Student: The site on L-rhamnose mutarotase mixes greasy strand residues with a proline-containing loop and a few polar side chains. How does a nanobody cover that surface without leaving polar groups unpaired?

The target is: MKQAFVMQLKPGCEAQYRQRHDEIWPDLVVLLKDYGIADYHIYLQPQTLQLFAHCSVPDNFDGAALKQEAVMQRWWHSMSPLMATLPGSHEPLSIPLQPMFCLE

The starting nanobody is: QVQLVESGGGPVEAGGSLRLSCAASGRTDSIQIMAWFRQAPGKEREFLSVLVWGDGSTSIADSVKGRFTMSRDPAKITVYLQMNGLKPEDTAVYYCAAIRNLNLDVDLLTDEYDDWGQGTQVTVSS

Computed backbone of the complex, before any changes:
């Protein structure tokens, strides 16, 4: 199943955001793969600082459980100074994108 | 424009529960974020919870975490605030708010919402 969403990077945080993902925690990688997340790509629009992301998840993907994982929470806490988040949370503000076309 | 109408407020005894509803009408296909706030007499407006409309993701303020939950019914274009374990200090006017024109730089804790309901009174007696 494909998911796509947009997030917002804060001004001046481009290099640090990139570096944090280049140095992604090994136990976060294990966690994401255990949940079945695959083909996870993040792209930056450099004028707006929007981050466009897409990935594949299994049909039985439990996103609510993933959000409660301690590793996921710690990662979000570490990333939250660089990007827009949900109020009262360190979770990135993510707006789901509507699928418009798929070429098989 | 989006019109927001809150309901479900009223008096309740301490320890009790209420479910607030906020029904949206008008240009509802443009809604991106919905939220609950409250304001007690003589106090600043307090953020309670937010919901991303597209996937139903929510966040809840620490002050009410464990007691309040936010949810939606996409068919009715309605959000809910389930309030359990109510206390006299929860007495306030509860407001529903929506963002249609999301600038992702916006501070969702503040008054930067596009549309607001008129509010519904919740009064918790001891």
């Amino acid at each position: 199943m494909k998911q796509a969403f947009v997030m917002q990077l804060k001004p001046g945080c481009e290099a640090q955001y990139r570096q944090r993902h280049d140095e992604i925690w090994p136990d976060l990688v294990v966690l994401l793969k255990d949940y079945g997340i695959a083909d996870y790509h993040i792209y930056l629009q450099p004028q707006t600082l929007q981050l466009f992301a897409h990935c594949s998840v299994p049909d039985n993907f439990d996103g609510a459980a993933l959000k409660q994982e301690a590793v996921m929470q710690r990662w979000w806490h570490s990333m939250s100074p660089l990007m827009a988040t949900l109020p009262g949370s360190h979770e990135p503000l993510s707006i789901p994108l509507q699928p418009m076309f798929c070429l098989e | 424009q989006v019109q927001l109408v809150e309901s479900g407020g009223g008096p309740v005894e301490a320890g009790g529960s209420l479910r607030l509803s906020c029904a949206a009408s008008g240009r509802t296909d443009s809604i991106q974020i919905m939220a609950w706030f409250r304001q007690a007499p003589g106090k600043e407006r307090e953020f309670l919870s937010v919901l991303v409309w597209g996937d139903g993701s929510t966040s809840i303020a620490d002050s009410v975490k464990g007691r309040f939950t936010m949810s939606r019914d996409p068919a009715k274009i309605t959000v809910y605030l389930q309030m359990n374990g109510l206390k006299p200090e929860d007495t306030a006017v509860y407001y529903c708010a929506a963002i249609r024109n999301l600038n992702l730089d916006v501070d969702l804790l503040t008054d930067e919402y596009d549309d607001w309901g008129q509010g519904t009174q919740v009064t918790v007696s001891s």

Tutor: That is the problem to keep in mind. Every structure and binding effect here is calculated, with none measured. Numbering runs sequentially along each chain, not by an antibody scheme.

At the start, the binder's CDR3 residues Leu102 and Leu104 meet the target's Ile95, with Leu104 also covering Val6, Met7, Gln8 and Leu93. The binder's Phe47, Val50, Leu108 and Leu109 gather around target Pro87, while CDR2 supplies hydrogen bonds. Each design is compared with the parent, the best so far, and every swap is in the binder.

Student: What does V52I do in CDR2?

Tutor: Predicted affinity is about unchanged, so the parent stays. Valine only grazes the target, whereas isoleucine rests against its Leu86 and Ile95. However, binder Ser57 loses its hydrogen bond to target Lys67, which may cancel the gain.

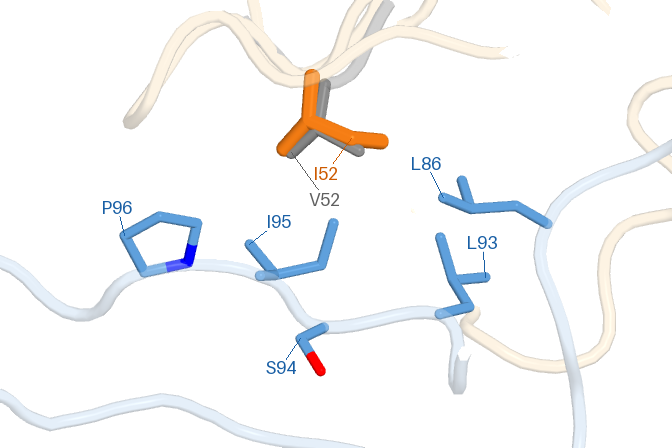
V52I near target Leu86, Leu93 and Ile95, with the old side chain gray, the new one orange and target residues blue. Throughout, dashed lines are the polar contacts of just the one model drawn; only those that persist from model to model count as bonds in the text.

Student: And L109Y, in CDR3?

Tutor: It is level with the parent by the score and is not kept. Both side chains lie against target Pro87, and the larger ring finds no additional partner.

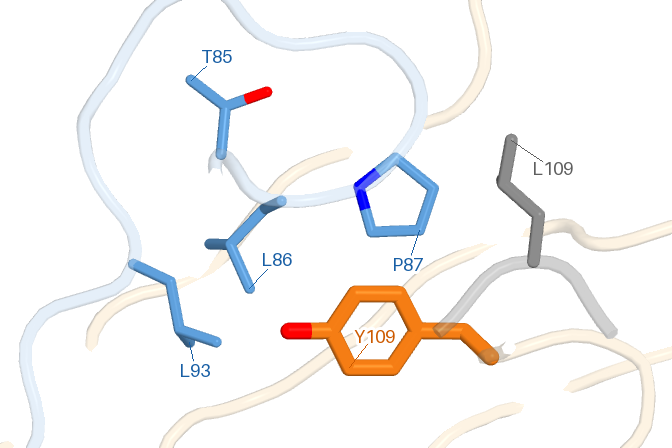
L109Y beside target Pro87, with the old binder laid onto the new pose.

Student: What about D55N in CDR2?

Tutor: Predicted affinity increases, and this becomes the parent. Asparagine keeps aspartate's contact with target Pro96 and adds a hydrogen bond to the backbone of target Ser94. Its amide can donate a hydrogen bond, which a carboxylate cannot, and that plausibly helps. Binder Ser57 also gains a bond to target Glu91.

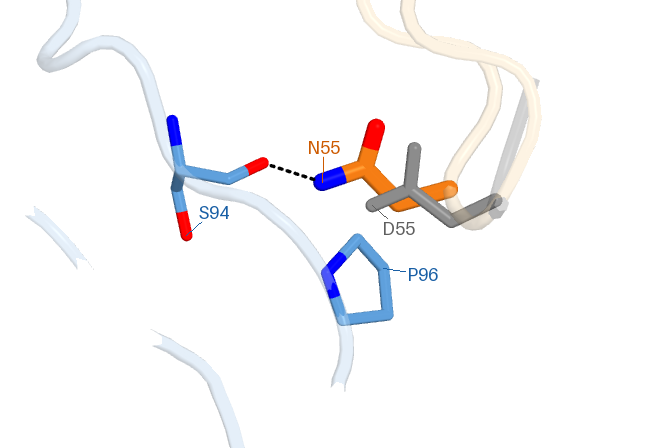
D55N beside target Ser94 and Pro96.

Student: How does S59N fare, in the same loop?

Tutor: It is inferior by the score. Serine touches target Leu86 and hydrogen-bonds to the Pro87 backbone. Asparagine keeps that bond, adds one to the Gly88 backbone and touches Ser89, but leaves Leu86. A close fit may matter more here than an extra bond.

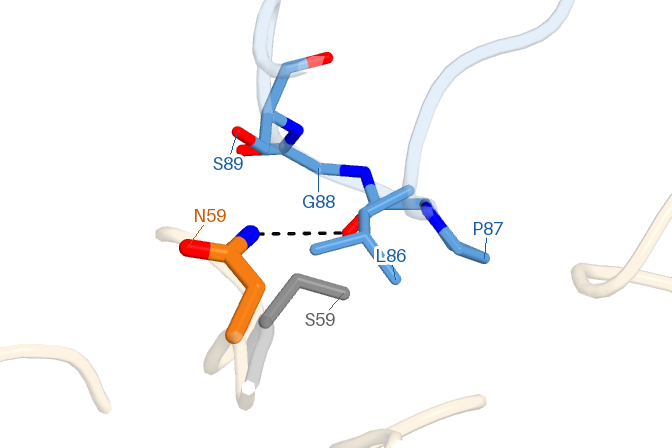
S59N along the target loop from Leu86 to Ser89.

Student: And S59Y?

Tutor: The design is far less likely to bind, by the model. No reliable pose emerges, so there are no new contacts to read. A ring may simply not fit where serine meets the target's backbone.

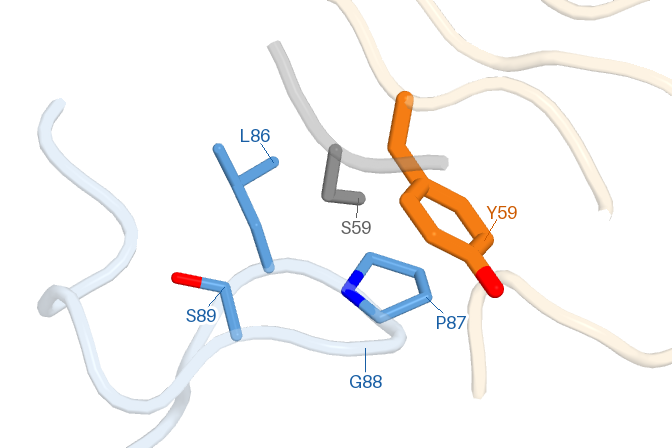
S59Y near target Leu86, Pro87, Gly88 and Ser89.

Student: What happens with S57P?

Tutor: It is expected to reduce affinity. Proline touches target Leu86 and Glu91 but lacks the hydroxyl that bonds to Lys67 and Glu91. Binder Asn55 also loses its hold on target Ser94 and Pro96, suggesting that CDR2 shifts. New packing between binder Val52 and target Ile95 does not compensate.

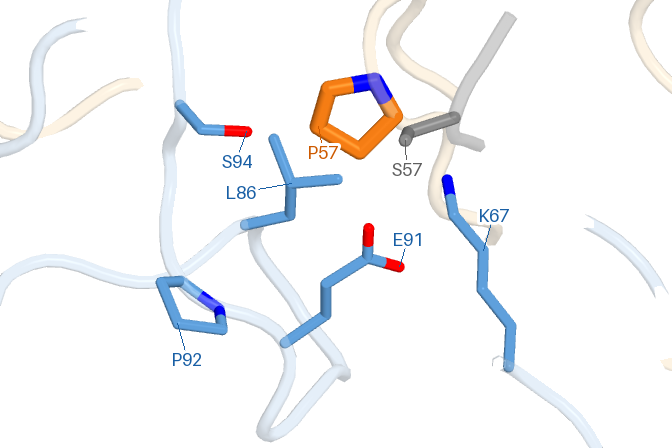
S57P near target Lys67, Leu86 and Glu91.

Student: Suppose G54A and L102Y are made together?

Tutor: Predicted affinity decreases sharply. In the parent, Gly54 skims target Pro96 and Leu102 sits on target Ile95, but this design has no dependable placement. The methyl could strain CDR2, or the tyrosine could suit its surroundings poorly; the pair does not tell us which.

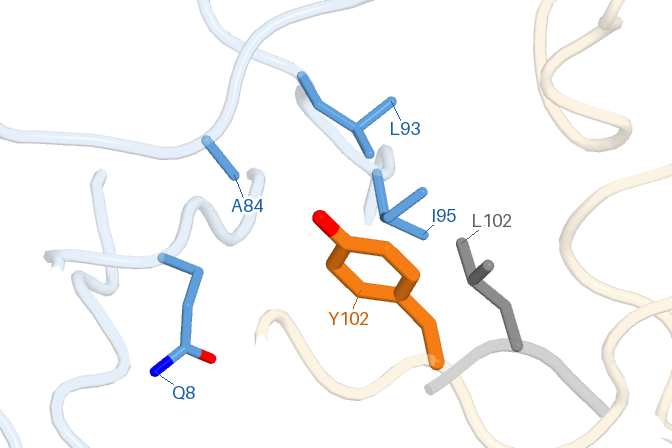
L102Y near target Gln8, Leu93 and Ile95.

Student: How about N55L with L104W?

Tutor: That design is inferior by the score. Leu55 touches target Ser94 and Pro96 but cannot make the backbone hydrogen bond. Trp104 adds target Met7 and Leu93 to the Val6, Gln8 and Ile95 that leucine covers in this parent, and binder Gln32 and Ile33 reach Ile95. The lost bond may outweigh this packing, though neither swap is isolated.

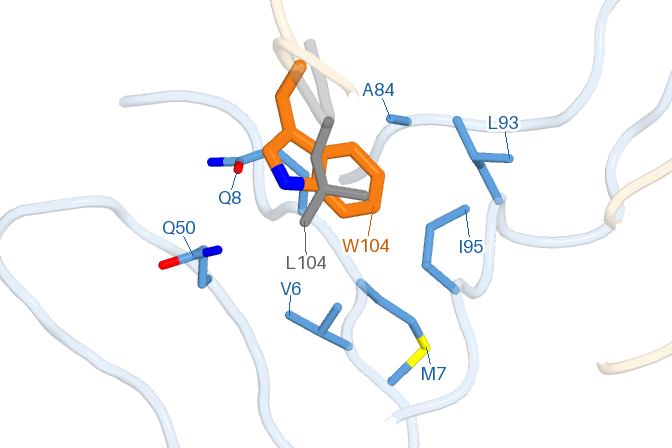
L104W among target Val6, Met7, Gln8, Leu93 and Ile95.

Student: What does L102T do alone?

Tutor: It makes the nanobody less likely to bind, by the model. Threonine gives up target Ile95 and merely brushes Gln50. Binder Ser59 gains packing on target Pro87, but Asn55 loses its backbone bond. A short polar side chain seems a poor cover for Ile95.

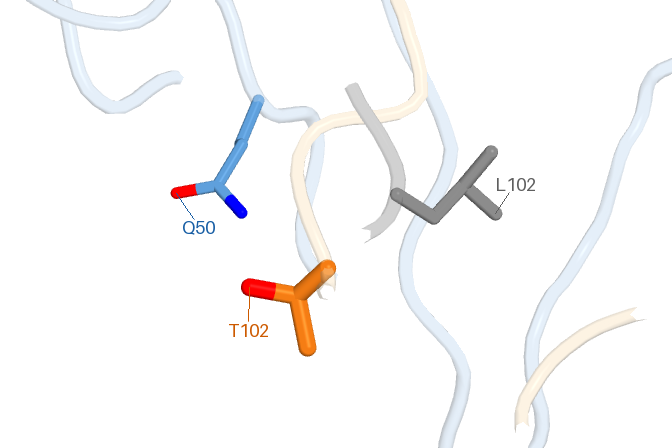
L102T near target Gln50, with the old binder laid onto the new pose.

Student: And N55V?

Tutor: It is expected to reduce affinity greatly, and no trustworthy pose is found. Valine cannot replace asparagine's bond to the target's Ser94 backbone. Starting aspartate lacks that bond too, so valine's branching near its own backbone may be a further problem.

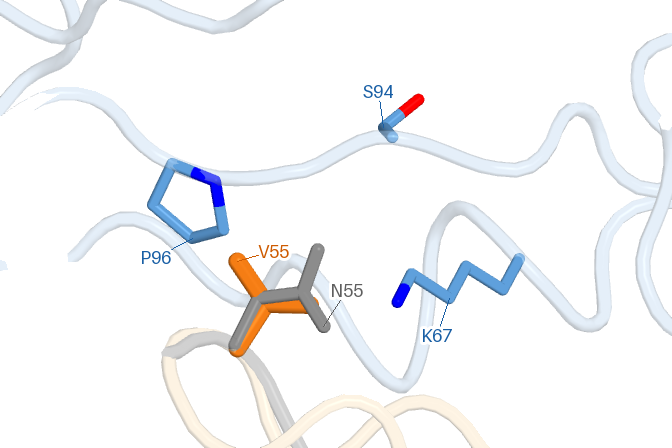
N55V near target Lys67, Ser94 and Pro96.

Student: What comes of I33L with N55R?

Tutor: The pair is far inferior by the score, with no convincing complex. Ile33, in CDR1, has only a glancing contact with target Ile95, while Asn55 holds Ser94 and Pro96. Long, charged arginine is a plausible culprit, but Leu33 may contribute.

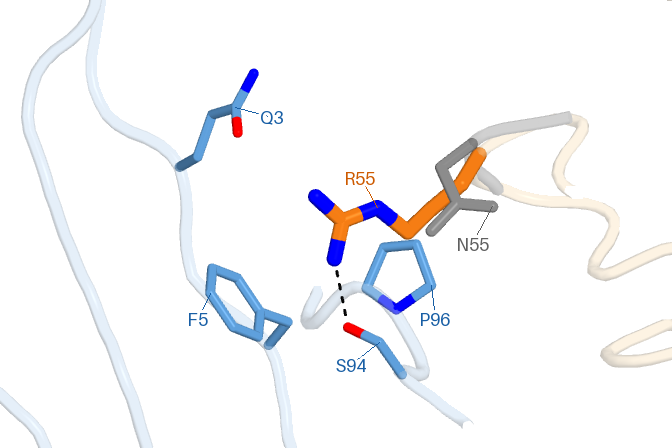
N55R near target Gln3, Phe5, Ser94 and Pro96.

Student: And G54V with L108V?

Tutor: Predicted affinity decreases steeply, and the pose is again unresolved. Leu108 spans target Pro87 and Leu93, which valine may be too short to do. Both designs replacing Gly54 fare badly, hinting that CDR2 needs glycine's flexibility, but each carries a second swap.

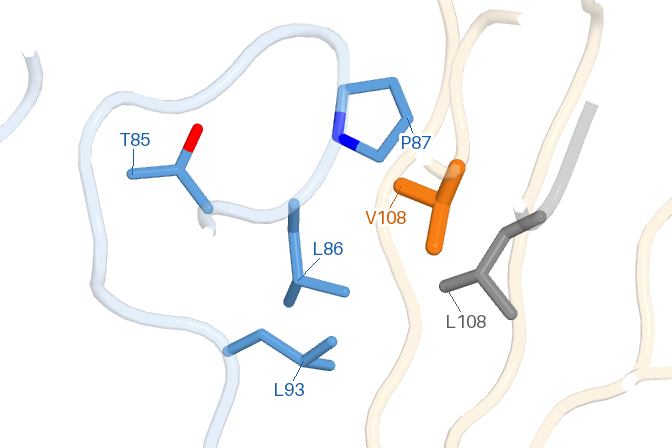
L108V near target Pro87 and Leu93.

Student: What about S59W?

Tutor: It is much less likely to bind, by the model. No credible arrangement replaces serine's contacts with target Leu86 and Pro87. All three larger residues do worse here, the rings most of all, which suggests limited room.

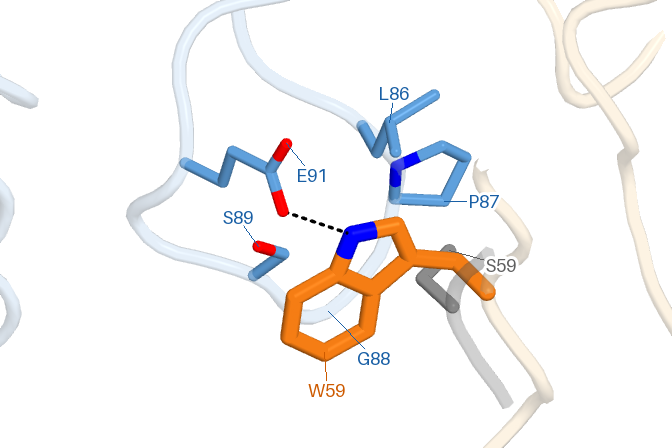
S59W near target Leu86, Pro87, Gly88 and Glu91.

Student: How does L104F turn out?

Tutor: It is expected to enhance affinity and becomes the parent, retaining Asn55. Phenylalanine keeps leucine's contacts with target Val6, Gln8 and Ile95 and adds Met7 and Leu93. A broad nonpolar ring appears to suit this patch. Tryptophan reaches the same residues, so its result may owe more to the accompanying N55L.

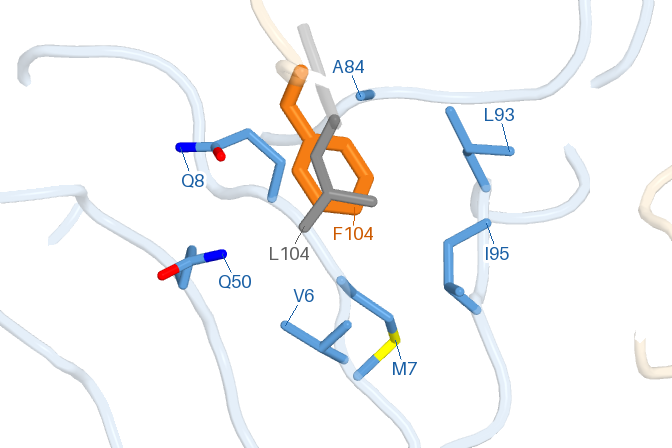
L104F among target Val6, Met7, Gln8, Leu93 and Ile95.

Student: What about N101Y with L109V, both in CDR3?

Tutor: The design is superior by the score, and both swaps carry forward. Neither residue at 101 makes lasting contact with the target, and Val109 sits on target Pro87 as leucine does. Binder Leu102 newly reaches target Leu93. The loop may settle differently, but neither swap can be credited alone.

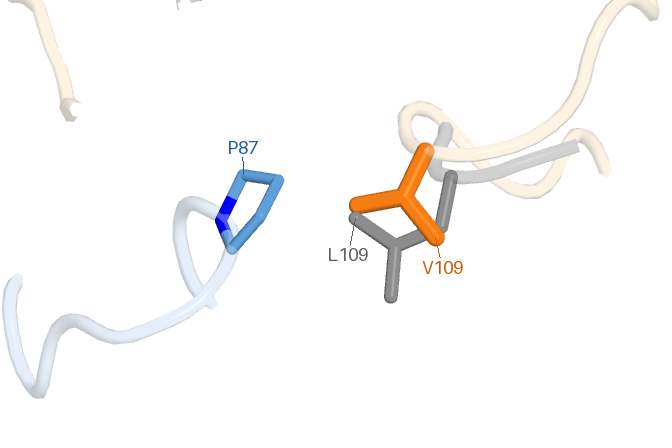
L109V beside target Pro87.

Student: And F104L with V109G?

Tutor: Predicted affinity decreases. Leu104 misses target Met7 and Ile95, Gly109 leaves Pro87, and Leu102 loses Leu93. Binder Val50 and Ser59 pick up target Leu86, and Ser59 bonds to the Gly88 backbone, but apparently this cannot offset the thinner CDR3 packing.

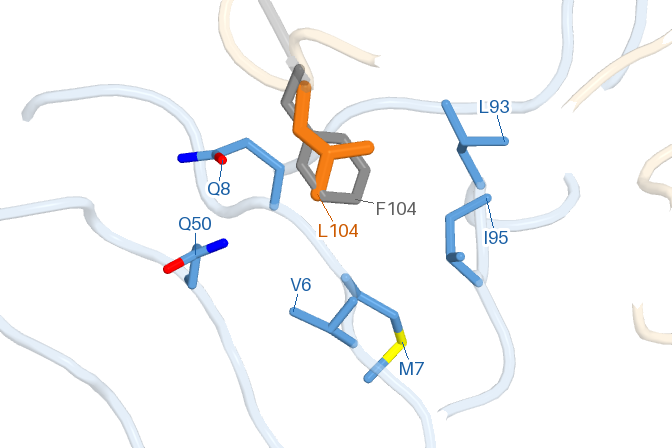
F104L among target Val6, Met7, Gln8, Leu93 and Ile95.

Student: What does N103D do?

Tutor: Predicted affinity stays about the same, and the parent stands. Neither side chain engages the target steadily, so the new charge probably has little to act on.

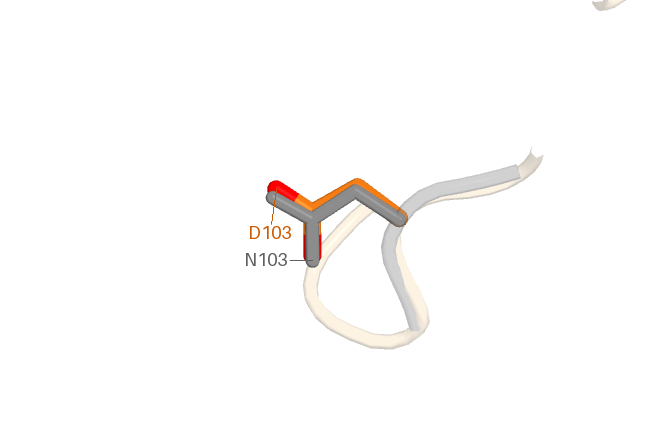
N103D, with no target residue close enough to draw.

Student: And T58Y with L102F?

Tutor: This design is more likely to bind, by the model, and both swaps are kept. Tyr58, like threonine, only grazes target Leu86, and Phe102 covers the same target Leu93 and Ile95 as leucine. Elsewhere, binder Val52 gains target Ile95, and framework Lys65 bonds to the target's Gly88 backbone. The fit may tighten overall, but the contacts do not show which swap is responsible.

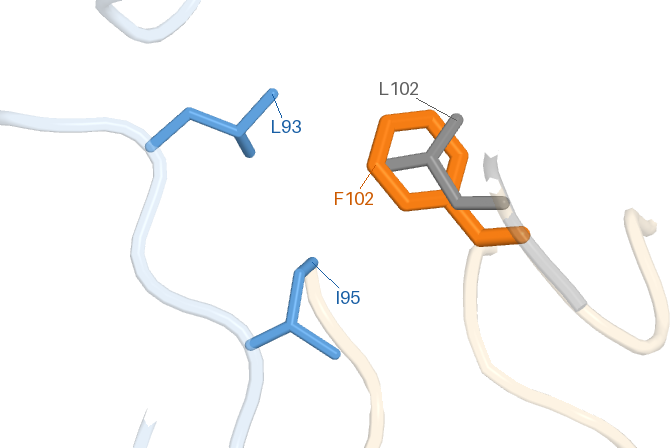
L102F against target Leu93 and Ile95.

Student: Which design is best overall?

Tutor: That last one, carrying D55N, T58Y, N101Y, L102F, L104F and L109V. It is far superior to the start by the score, and its interface is confidently predicted.

Its sequence is: QVQLVESGGGPVEAGGSLRLSCAASGRTDSIQIMAWFRQAPGKEREFLSVLVWGNGSYSIADSVKGRFTMSRDPAKITVYLQMNGLKPEDTAVYYCAAIRYFNFDVDLVTDEYDDWGQGTQVTVSS

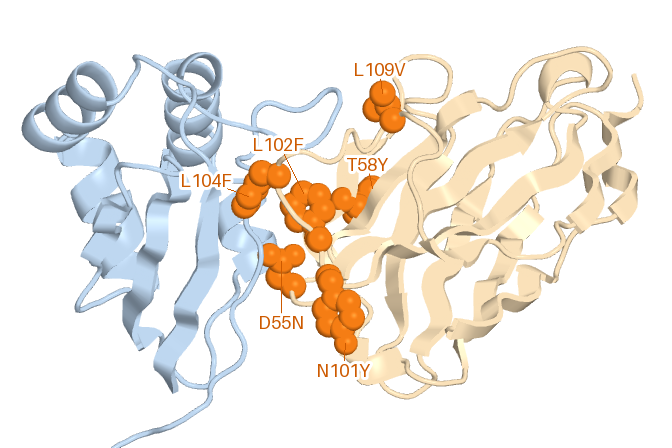
The whole final complex, with the target pale blue, the binder pale orange and side chains that differ from the start as orange spheres.

Student: So what does this target want from a binder?

Tutor: The predictions favor nonpolar cover from CDR3 beside compact polar groups in CDR2. Phenylalanine at binder position 104 spreads over the target's Val6, Met7, Gln8, Leu93 and Ile95, while leucine or phenylalanine at 102 helps cover the last two. Binder Phe47, Val50, Leu108 and Val109 surround target Pro87, with position 109 tolerating several sizes.

In CDR2, they favor Asn55 for the target's Ser94 backbone, Ser57 for its Lys67 and Glu91, and a small Ser59 for its Pro87 backbone. They disfavor larger residues at 59, proline at 57, valine at 55 and threonine at 102. Replacing Gly54, shortening Leu108, or using leucine or arginine at 55, tyrosine at 102 or glycine at 109 also looks risky, though that evidence comes only from paired swaps.